# Fitting a nanobody to the helical surface of sigma-70

The site on RNA polymerase subunit sigma-70 poses a problem of mixed chemistry. Its helices and adjoining loops present leucine, valine, methionine and tryptophan close to charged arginine and glutamate. A binder has to cover the nonpolar surface while leaving those charges either solvated or paired.

Target sequence: MGETDEDLWRDCITGNADAFGALFDRHADAVFRYCLSRCGSWHDAEELVSITFLEAWRQRDRLRPEKDTVLPWLLGVATNANRNRARGSRRHADFLARLPHSDPRHGQHEADHAEAVASRLDAERAVRELLDTTAGLNDGERDVVVLCLMNGIGQEEAAKTLGVRTGTVKSRLHRARAKLAAMNRDLVPIEQLDTTIVEARLP

Starting nanobody: QLQLVESGGGLVQAGGSMRLSCAASRNIASYYVGWHRQAPGKQRELVAKIEILGTSYADSVKGRFTISRDNTKNTVYLQMNSLKVEDTAVYYCAAENILLGVSYWGQGTQVTVSS

Predicted complex (target, then binder):
């Protein structure tokens, strides 16, 4: 008996913690993947997820979800929380643990098996290498790269997440790919490299 | 440019097992990596894929095939168990740079499953 994100959110506005727990269960994995892509650390990503959902709960009466999903809004909350995470605290993990839902494992780190630890370390390494590759991008370019290329978020949804127009997302992605191709010439076939360099240099 | 070299193919009896390897010429941590196959007279199909946080499999191989990667050796593996005659194909390693969107393919390795 699934409810839409809009239905669940309307229940959240009235203070229904069960509905918020259902939204958490539905979206926590996508939010976590995004948070990991921003932090490069499993532990920091878990904390950022906690901050994100705490802030989402605090702002629940300020959002008017459009259409079928709150995910772009949640990712926007995560983006803002990431910029401020130096001010964050471990207390947010306690908030998630007290939600009336059955996902204690996501709120707990996976220290149960050596295979889970190895998989976590592989994911951290992958993200850190991707983030290092983005070091030459400005913040706006990096935001769209993380959303669209690392997390597969559509350009329209990324625009909603960042509070910009879709055309801005398109232009930022174009410039970001051009910069990335220029910084990684040995990885781009010569035919594609020549085309990419010309396009990247055109304003 | 990224080079991918598959190995480990050959002839195996139905019900048997085989492990394919794909050696990459450089670090592949920032790539989506996977295995595809093309049987005679058929289109190439995705078999298994590694993403940042997980793996996915074609329905025809779920529970029998396992994809894995060793980033210290720049190598991707496909463990194939309970092989069937319909698994006979040329298997290709593929990598797509996550940020650049550029794809690279290996030359393929033949897997033949006899009854």
């Amino acid at each position: 008996m699934g409810e839409t994100d809009e239905d669940l959110w309307r229940d959240c506005i009235t203070g229904n913690a069960d509905a918020f727990g259902a939204l958490f269960d539905r979206h926590a994995d996508a939010v976590f993947r995004y948070c990991l892509s921003r932090c490069g650390s499993w532990h920091d990503a878990e904390e950022l997820v906690s901050i994100t959902f705490l802030e989402a709960w605090r702002q629940r009466d300020r959002l008017r979800p459009e259409k079928d999903t709150v995910l772009p809004w949640l990712l926007g909350v995560a983006t803002n929380a990431n910029r401020n995470r130096a001010r964050g605290s471990r207390r947010h993990a306690d908030f998630l643990a007290r939600l009336p839902h059955s996902d204690p494992r996501h709120g707990q780190h996976e220290a149960d098996h050596a295979e889970a630890v190895a998989s976590r370390l592989d994911a951290e390494r992958a993200v850190r290498e991707l983030l290092d590759t983005t070091a030459g991008l400005n913040d706006g370019e990096r935001d769209v790269v993380v959303l669209c290329l690392m997390n597969g978020i559509g350009q329209e949804e990324a625009a909603k997440t960042l509070g910009v127009r879709t055309g801005t997302v398109k232009s930022r992605l174009h410039r970001a790919r051009a910069k990335l191709a220029a910084m990684n010439r040995d990885l781009v076939p010569i035919e594609q490299l020549d085309t990419t360099i010309v396009e990247a240099r055109l304003p | 440019q990224l080079q991918l070299v598959e190995s480990g193919g050959g002839l195996v009896q139905a019900g048997g097992s085989m492990r394919l390897s794909c050696a990459a010429s450089r670090n592949i941590a920032s790539y989506y990596v996977g295995w595809h196959r093309q049987a005679p007279g058929k289109q190439r199909e995705l078999v298994a894929k590694i993403e940042i946080l997980g793996t996915s499999y074609a329905d025809s191989v779920k529970g029998r095939f396992t994809i894995s990667r060793d980033n210290t050796k720049n190598t991707v593996y496909l463990q194939m168990n309970s092989l069937k005659v319909e698994d006979t194909a040329v298997y290709y390693c593929a990598a797509e740079n996550i940020l650049l969107g550029v794809s690279y393919w290996g030359q393929g390795t033949q897997v033949t499953v006899s009854s």

All structures and binding effects here come from computation rather than measurement. Residues are numbered sequentially along each chain, not by an antibody scheme. Every mutation is in the binder, and each candidate is built from and compared with the running best, initially the starting nanobody.

## 1. A29->P and I52->A

In CDR1, A29 rests on target A126, while I52 in CDR2 grazes target A123, V127, L130 and M150. Predicted binding is weaker, and the starting design stays. P29 still meets A126, but A52 reaches little, and binder N27 loses its hydrogen bond to target E129. Lost nonpolar bulk may be responsible, although the two mutations are not separated.

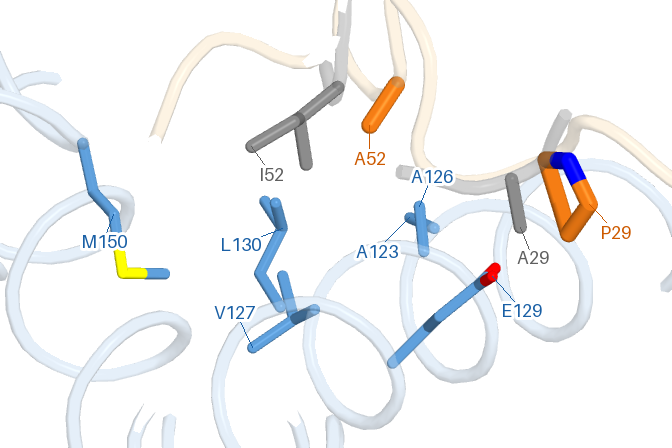
A29->P and I52->A near target A123, A126 and L130, with old side chains gray, new ones orange and target residues blue. These views use one predicted model apiece and draw its polar contacts as dashes; the text counts only contacts that most of the models share.

## 2. A29->P and S56->D

A29 lies against target A126, and S56 in CDR2 has no lasting contact. This pair strengthens predicted binding and becomes the running best. P29 touches target A126 and E129, binder I52 settles onto target A126 and V127, and binder Y104 meets target P189, though the N27 hydrogen bond again disappears. D56 finds no steady partner. Proline may help by stiffening CDR1, and its presence here points to I52->A as the liability in candidate 1.

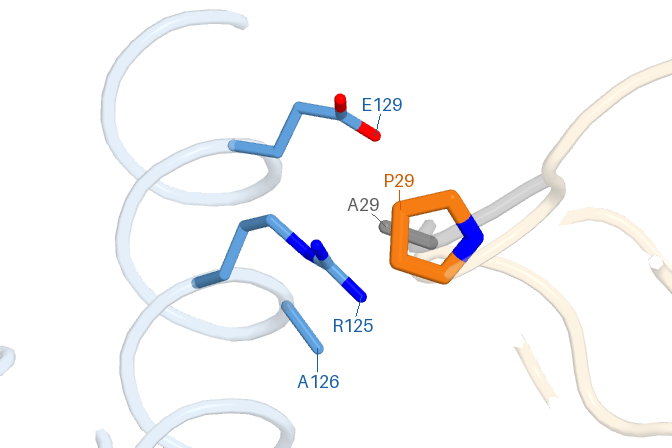
A29->P beside target R125, A126 and E129.

## 3. N27->E

N27 in CDR1 now only brushes target R125. Predicted binding is essentially unchanged, so the mutation is not kept. E27 forms a salt bridge with R125, while binder L99 gains target L149 and binder I98 loses target M150. The new charge pair may only repay the cost of displacing water.

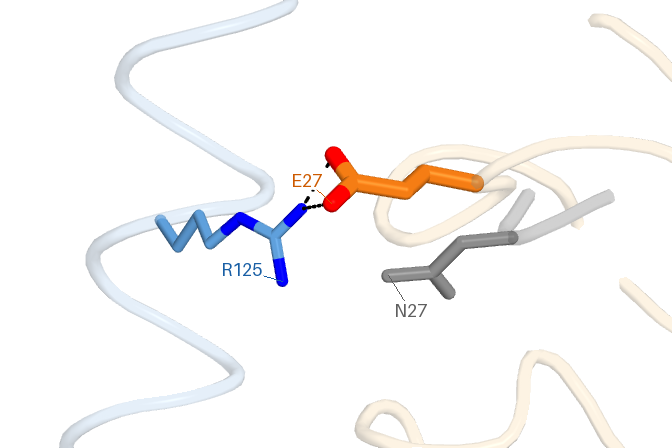
N27->E beside target R125.

## 4. N27->M and S30->Y

N27 skims target R125, while S30, also in CDR1, hydrogen-bonds to target E129 and touches L130. The candidate is dropped, with much weaker predicted binding. M27 remains peripheral, Y30 contacts E129 and L130 without the hydrogen bond, and the binder shifts. A tyrosine ring probably needs more room than this helix allows, though a cost from M27 cannot be excluded.

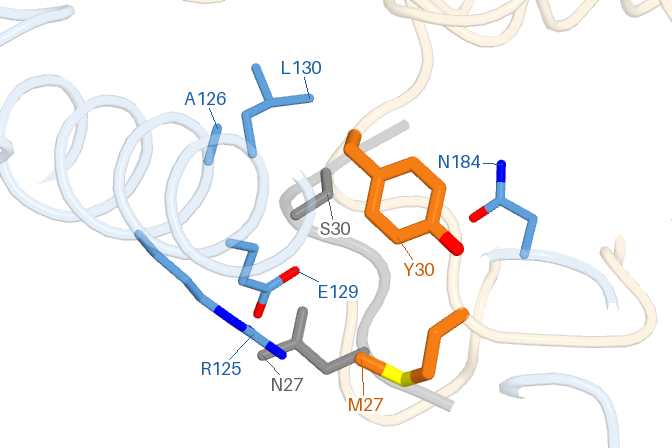
S30->Y and N27->M near target R125, E129 and L130.

## 5. N97->I and L100->M

In CDR3, N97 sits at the edge of target L187, and L100 nestles against target L180 and L187. Predicted binding weakens sharply, and neither mutation is kept. I97 adds little, while M100 retains L180 but trades L187 for target N184 and V188. The binder moves, and its P29, S30 and I52 each lose a contact. The longer, unbranched methionine may seat CDR3 differently and disturb the other loops.

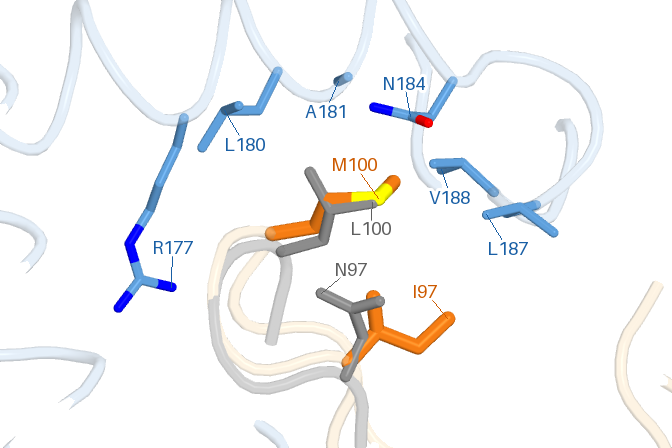
L100->M and N97->I near target L180, N184, L187 and V188.

## 6. I98->W and L100->H

I98 in CDR3 bridges target L130 and M150, and L100 contacts target L180 and L187. Binding is predicted to be far weaker, so the running best stands. The binder cannot be placed reliably, leaving its new contacts unknown. Crowding by tryptophan and the polarity of histidine are both plausible causes.

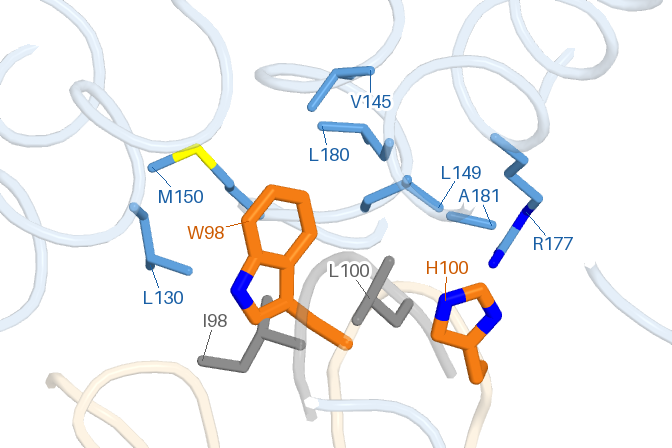
I98->W and L100->H laid onto the earlier design's pose, near target L130, M150 and L180.

## 7. N97->K and L100->K

N97 makes glancing contact with target L187, while L100 leans on target L180 and L187. The lysines give much weaker predicted binding and are discarded. No dependable arrangement of the complex emerges. Burying a charge among the target's leucines would be costly, which makes K100 the likelier cause.

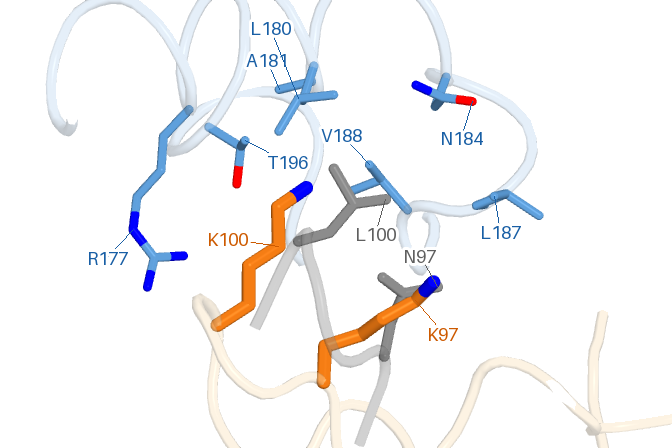
L100->K and N97->K laid onto the earlier design's pose, near target R177, L180 and L187.

## 8. I98->F

I98 lies across target L130 and M150. This mutation alone weakens predicted binding greatly, and isoleucine stays. The binder's position is too uncertain to assign contacts. Since phenylalanine is also hydrophobic, the likely problem is size or shape, which would fit tryptophan in candidate 6 as well.

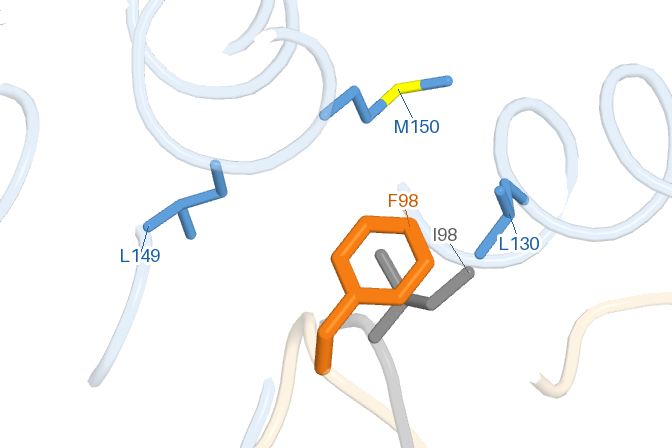
I98->F beside target L130, L149 and M150.

## 9. P29->A and L53->G

P29 touches target A126 and E129, and L53 in CDR2 covers target F32, R33, L36 and W42. Predicted binding comes out weaker, so both mutations are set aside. A29 keeps only A126, and G53 hardly reaches its patch. As the binder shifts, its I52 leaves target A123, A126 and V127, while its Y32 gains hydrogen bonds to the target backbone at L149 and M150. These apparently do not make up for the lost nonpolar contact.

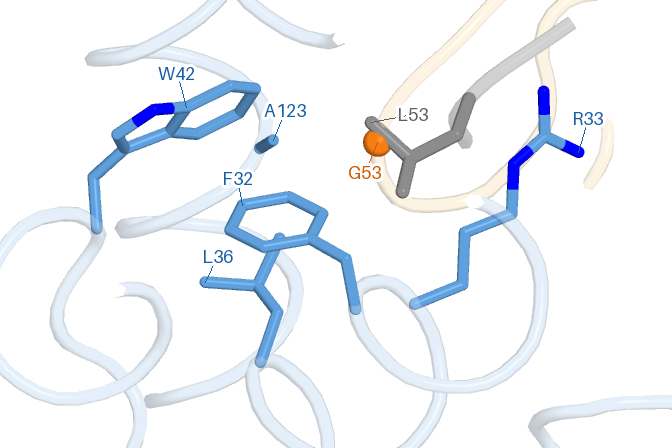
L53->G near target F32, R33, L36 and W42.

## 10. I52->L and V102->L

I52 fits against target A123, A126 and V127, and V102 in CDR3 meets target P189. The result is weaker predicted binding, and the running best holds. In a shifted complex, L52 touches target R33 and V127 but neither alanine, while L102 adds target V188. Isoleucine's branch near the backbone may suit the alanine-lined surface better, although V102->L could share the cost.

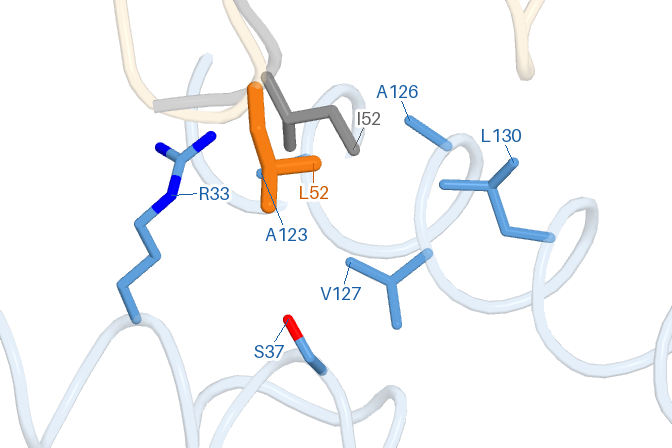
I52->L near target R33, A123, A126 and V127.

## 11. L53->N and V102->T

L53 contacts target F32, R33, L36 and W42, and V102 rests on target P189. Predicted binding weakens, and the pair is not carried forward. T102 preserves its contact, whereas N53 merely grazes R33. A polar amide is probably a poor match for this largely nonpolar patch.

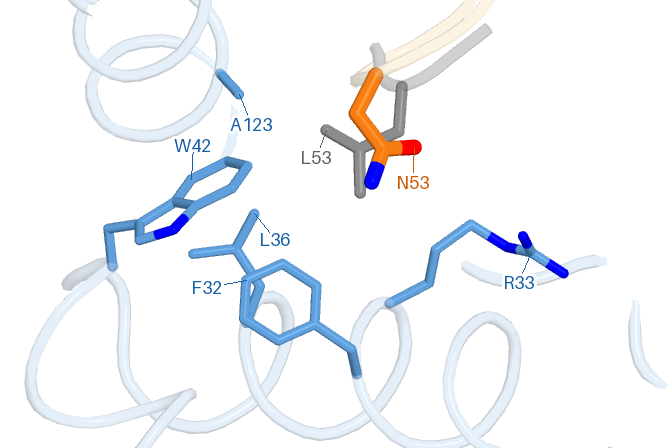
L53->N near target F32, R33, L36 and W42.

## 12. I98->P and L99->V

I98 touches target L130 and M150, and its CDR3 neighbor L99 touches target L130, T133 and M150. Stronger predicted binding makes this the new running best. P98 keeps only L130, but the binder repositions so that V99 adds target V145 and L180 to its contacts. Binder Y32 also hydrogen-bonds to the backbone of target M150. Proline may shape the loop so that valine seats more fully, but neither mutation can be credited alone.

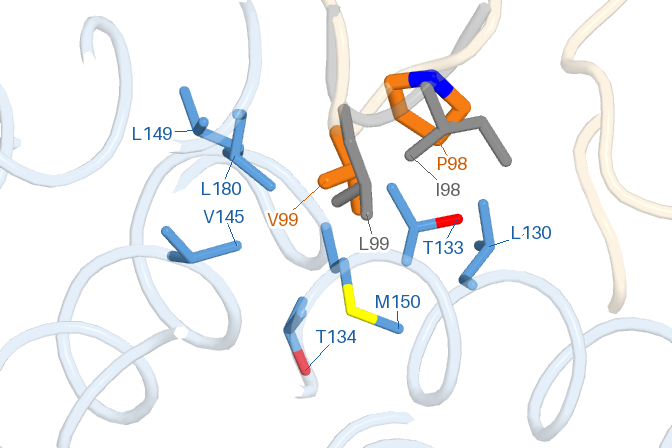
L99->V and I98->P among target L130, T133, V145, M150 and L180.

## 13. L100->Y

L100 now sits among target T133, L180, N184 and L187. With tyrosine, predicted binding is far weaker, and leucine is retained. There is no trustworthy placement from which to read contacts. This single mutation suggests a space fitted closely to leucine, consistent with the paired candidates carrying methionine, histidine or lysine here.

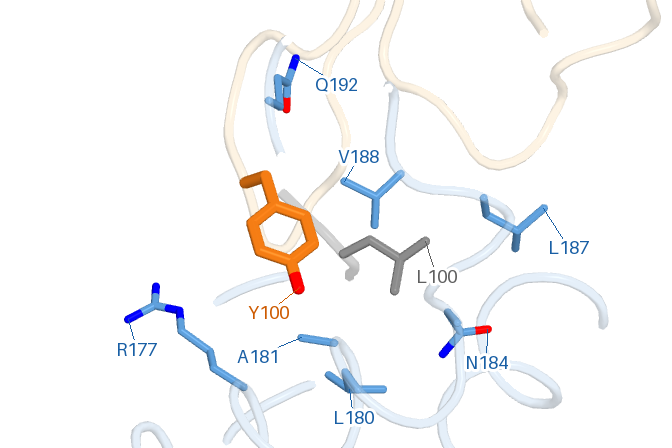
L100->Y laid onto the earlier design's pose, near target L180, N184 and L187.

## 14. S30->V and P98->G

S30 lies against target A126, E129 and L130 and hydrogen-bonds to E129, while P98 rests on L130. Predicted binding becomes much weaker, and the candidate is dropped. Both new residues make only faint contact, and in the displaced binder Y32 loses its hydrogen bond to target M150. Removing the serine hydroxyl and loosening CDR3 with glycine may both contribute.

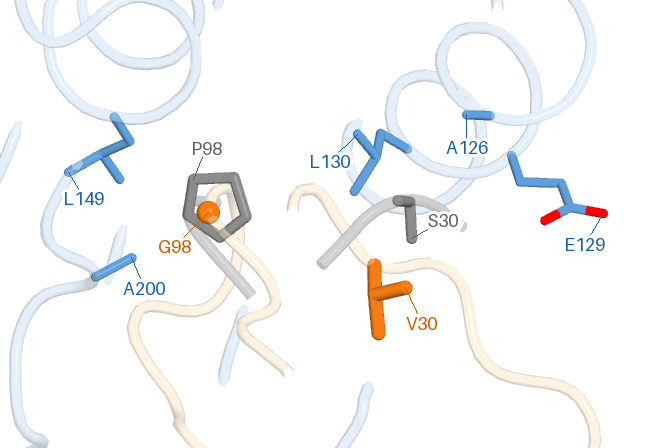
S30->V and P98->G near target A126, E129, L130 and L149.

## 15. P29->Q and S30->R

P29 now only skims target R125, A126 and E129, while S30 touches target A126, E129 and L130, hydrogen-bonding to E129. Binding is predicted to be weaker, so the running best is unchanged. Q29 hydrogen-bonds to the backbone of target D122, and R30 forms a salt bridge with E129. However, the binder shifts and position 30 loses A126 and L130, suggesting that close fit is worth more here than added polar bonds.

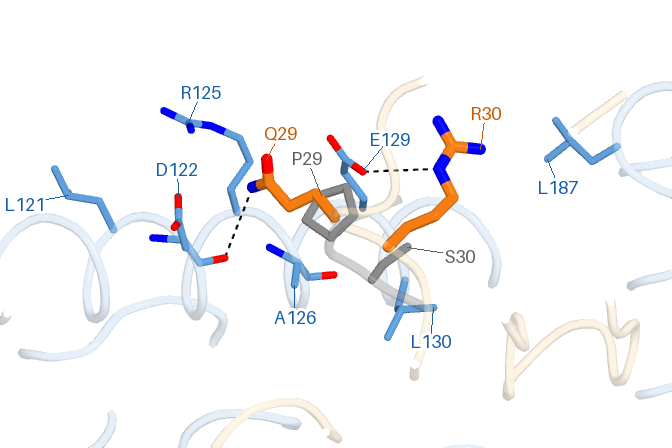
S30->R and P29->Q near target D122, A126, E129 and L130.

## 16. L53->V

L53 spans target F32, R33, L36 and W42. Predicted binding is stronger, and the mutation is kept. V53 contacts only R33 and W42, but the binder reseats, bringing its Y32 against target M150 and V198 and its framework L46 against target L202. A shorter side chain that remains nonpolar may hold the patch while letting other surfaces close up.

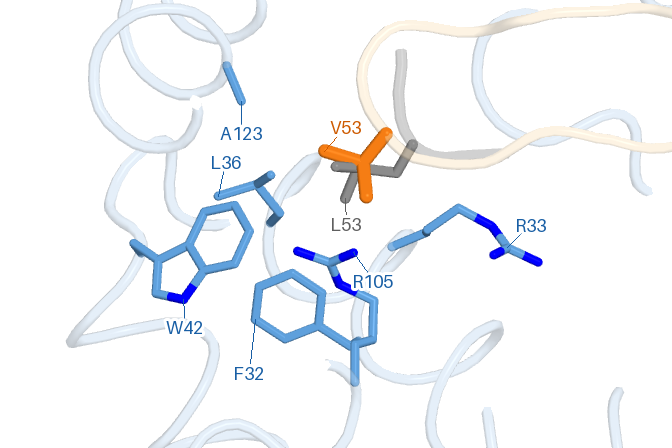
L53->V near target F32, R33, L36 and W42.

## What the target asks of a binder

Candidate 16 is the overall best, carrying A29->P, L53->V, S56->D, I98->P and L99->V. Its predicted binding is far stronger than the starting design's, and its interface is modelled with confidence.

Final sequence: QLQLVESGGGLVQAGGSMRLSCAASRNIPSYYVGWHRQAPGKQRELVAKIEIVGTDYADSVKGRFTISRDNTKNTVYLQMNSLKVEDTAVYYCAAENPVLGVSYWGQGTQVTVSS

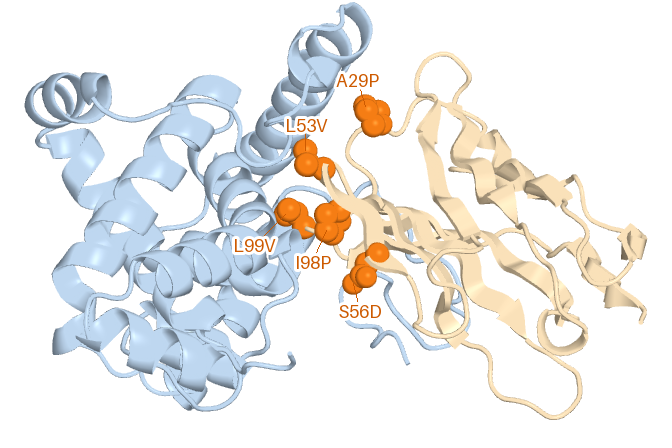
The whole final complex, with the target pale blue, the binder pale orange and side chains that differ from the start as orange spheres.

The predictions favor a compact, nonpolar CDR3. Binder P98 rests on target L130, V99 fits among target L130, T133, V145, M150 and L180, and L100 extends that contact to target N184 and L187. In CDR2 they favor branched aliphatic side chains, with I52 along the target helix from A123 to L130 and V53 against target R33 and W42. In CDR1 they favor a small hydrogen-bond donor, S30, facing target E129.

Around this core, binder Y32 and E96 hydrogen-bond to the target backbone at M150 and I197, respectively. Binder L46, K49, D56, A58 and D59 also line the target's terminal loop, although their separate contributions are unknown.

The predictions most clearly disfavor aromatic rings at binder positions 98 and 100. Paired mutations also argue against other replacements for L100, larger residues at 30, alanine or leucine at 52, and glycine or asparagine at 53. New salt bridges bring no net predicted gain in these candidates, so the favored approach is to fit small and medium nonpolar side chains closely while preserving the serine hydrogen bond.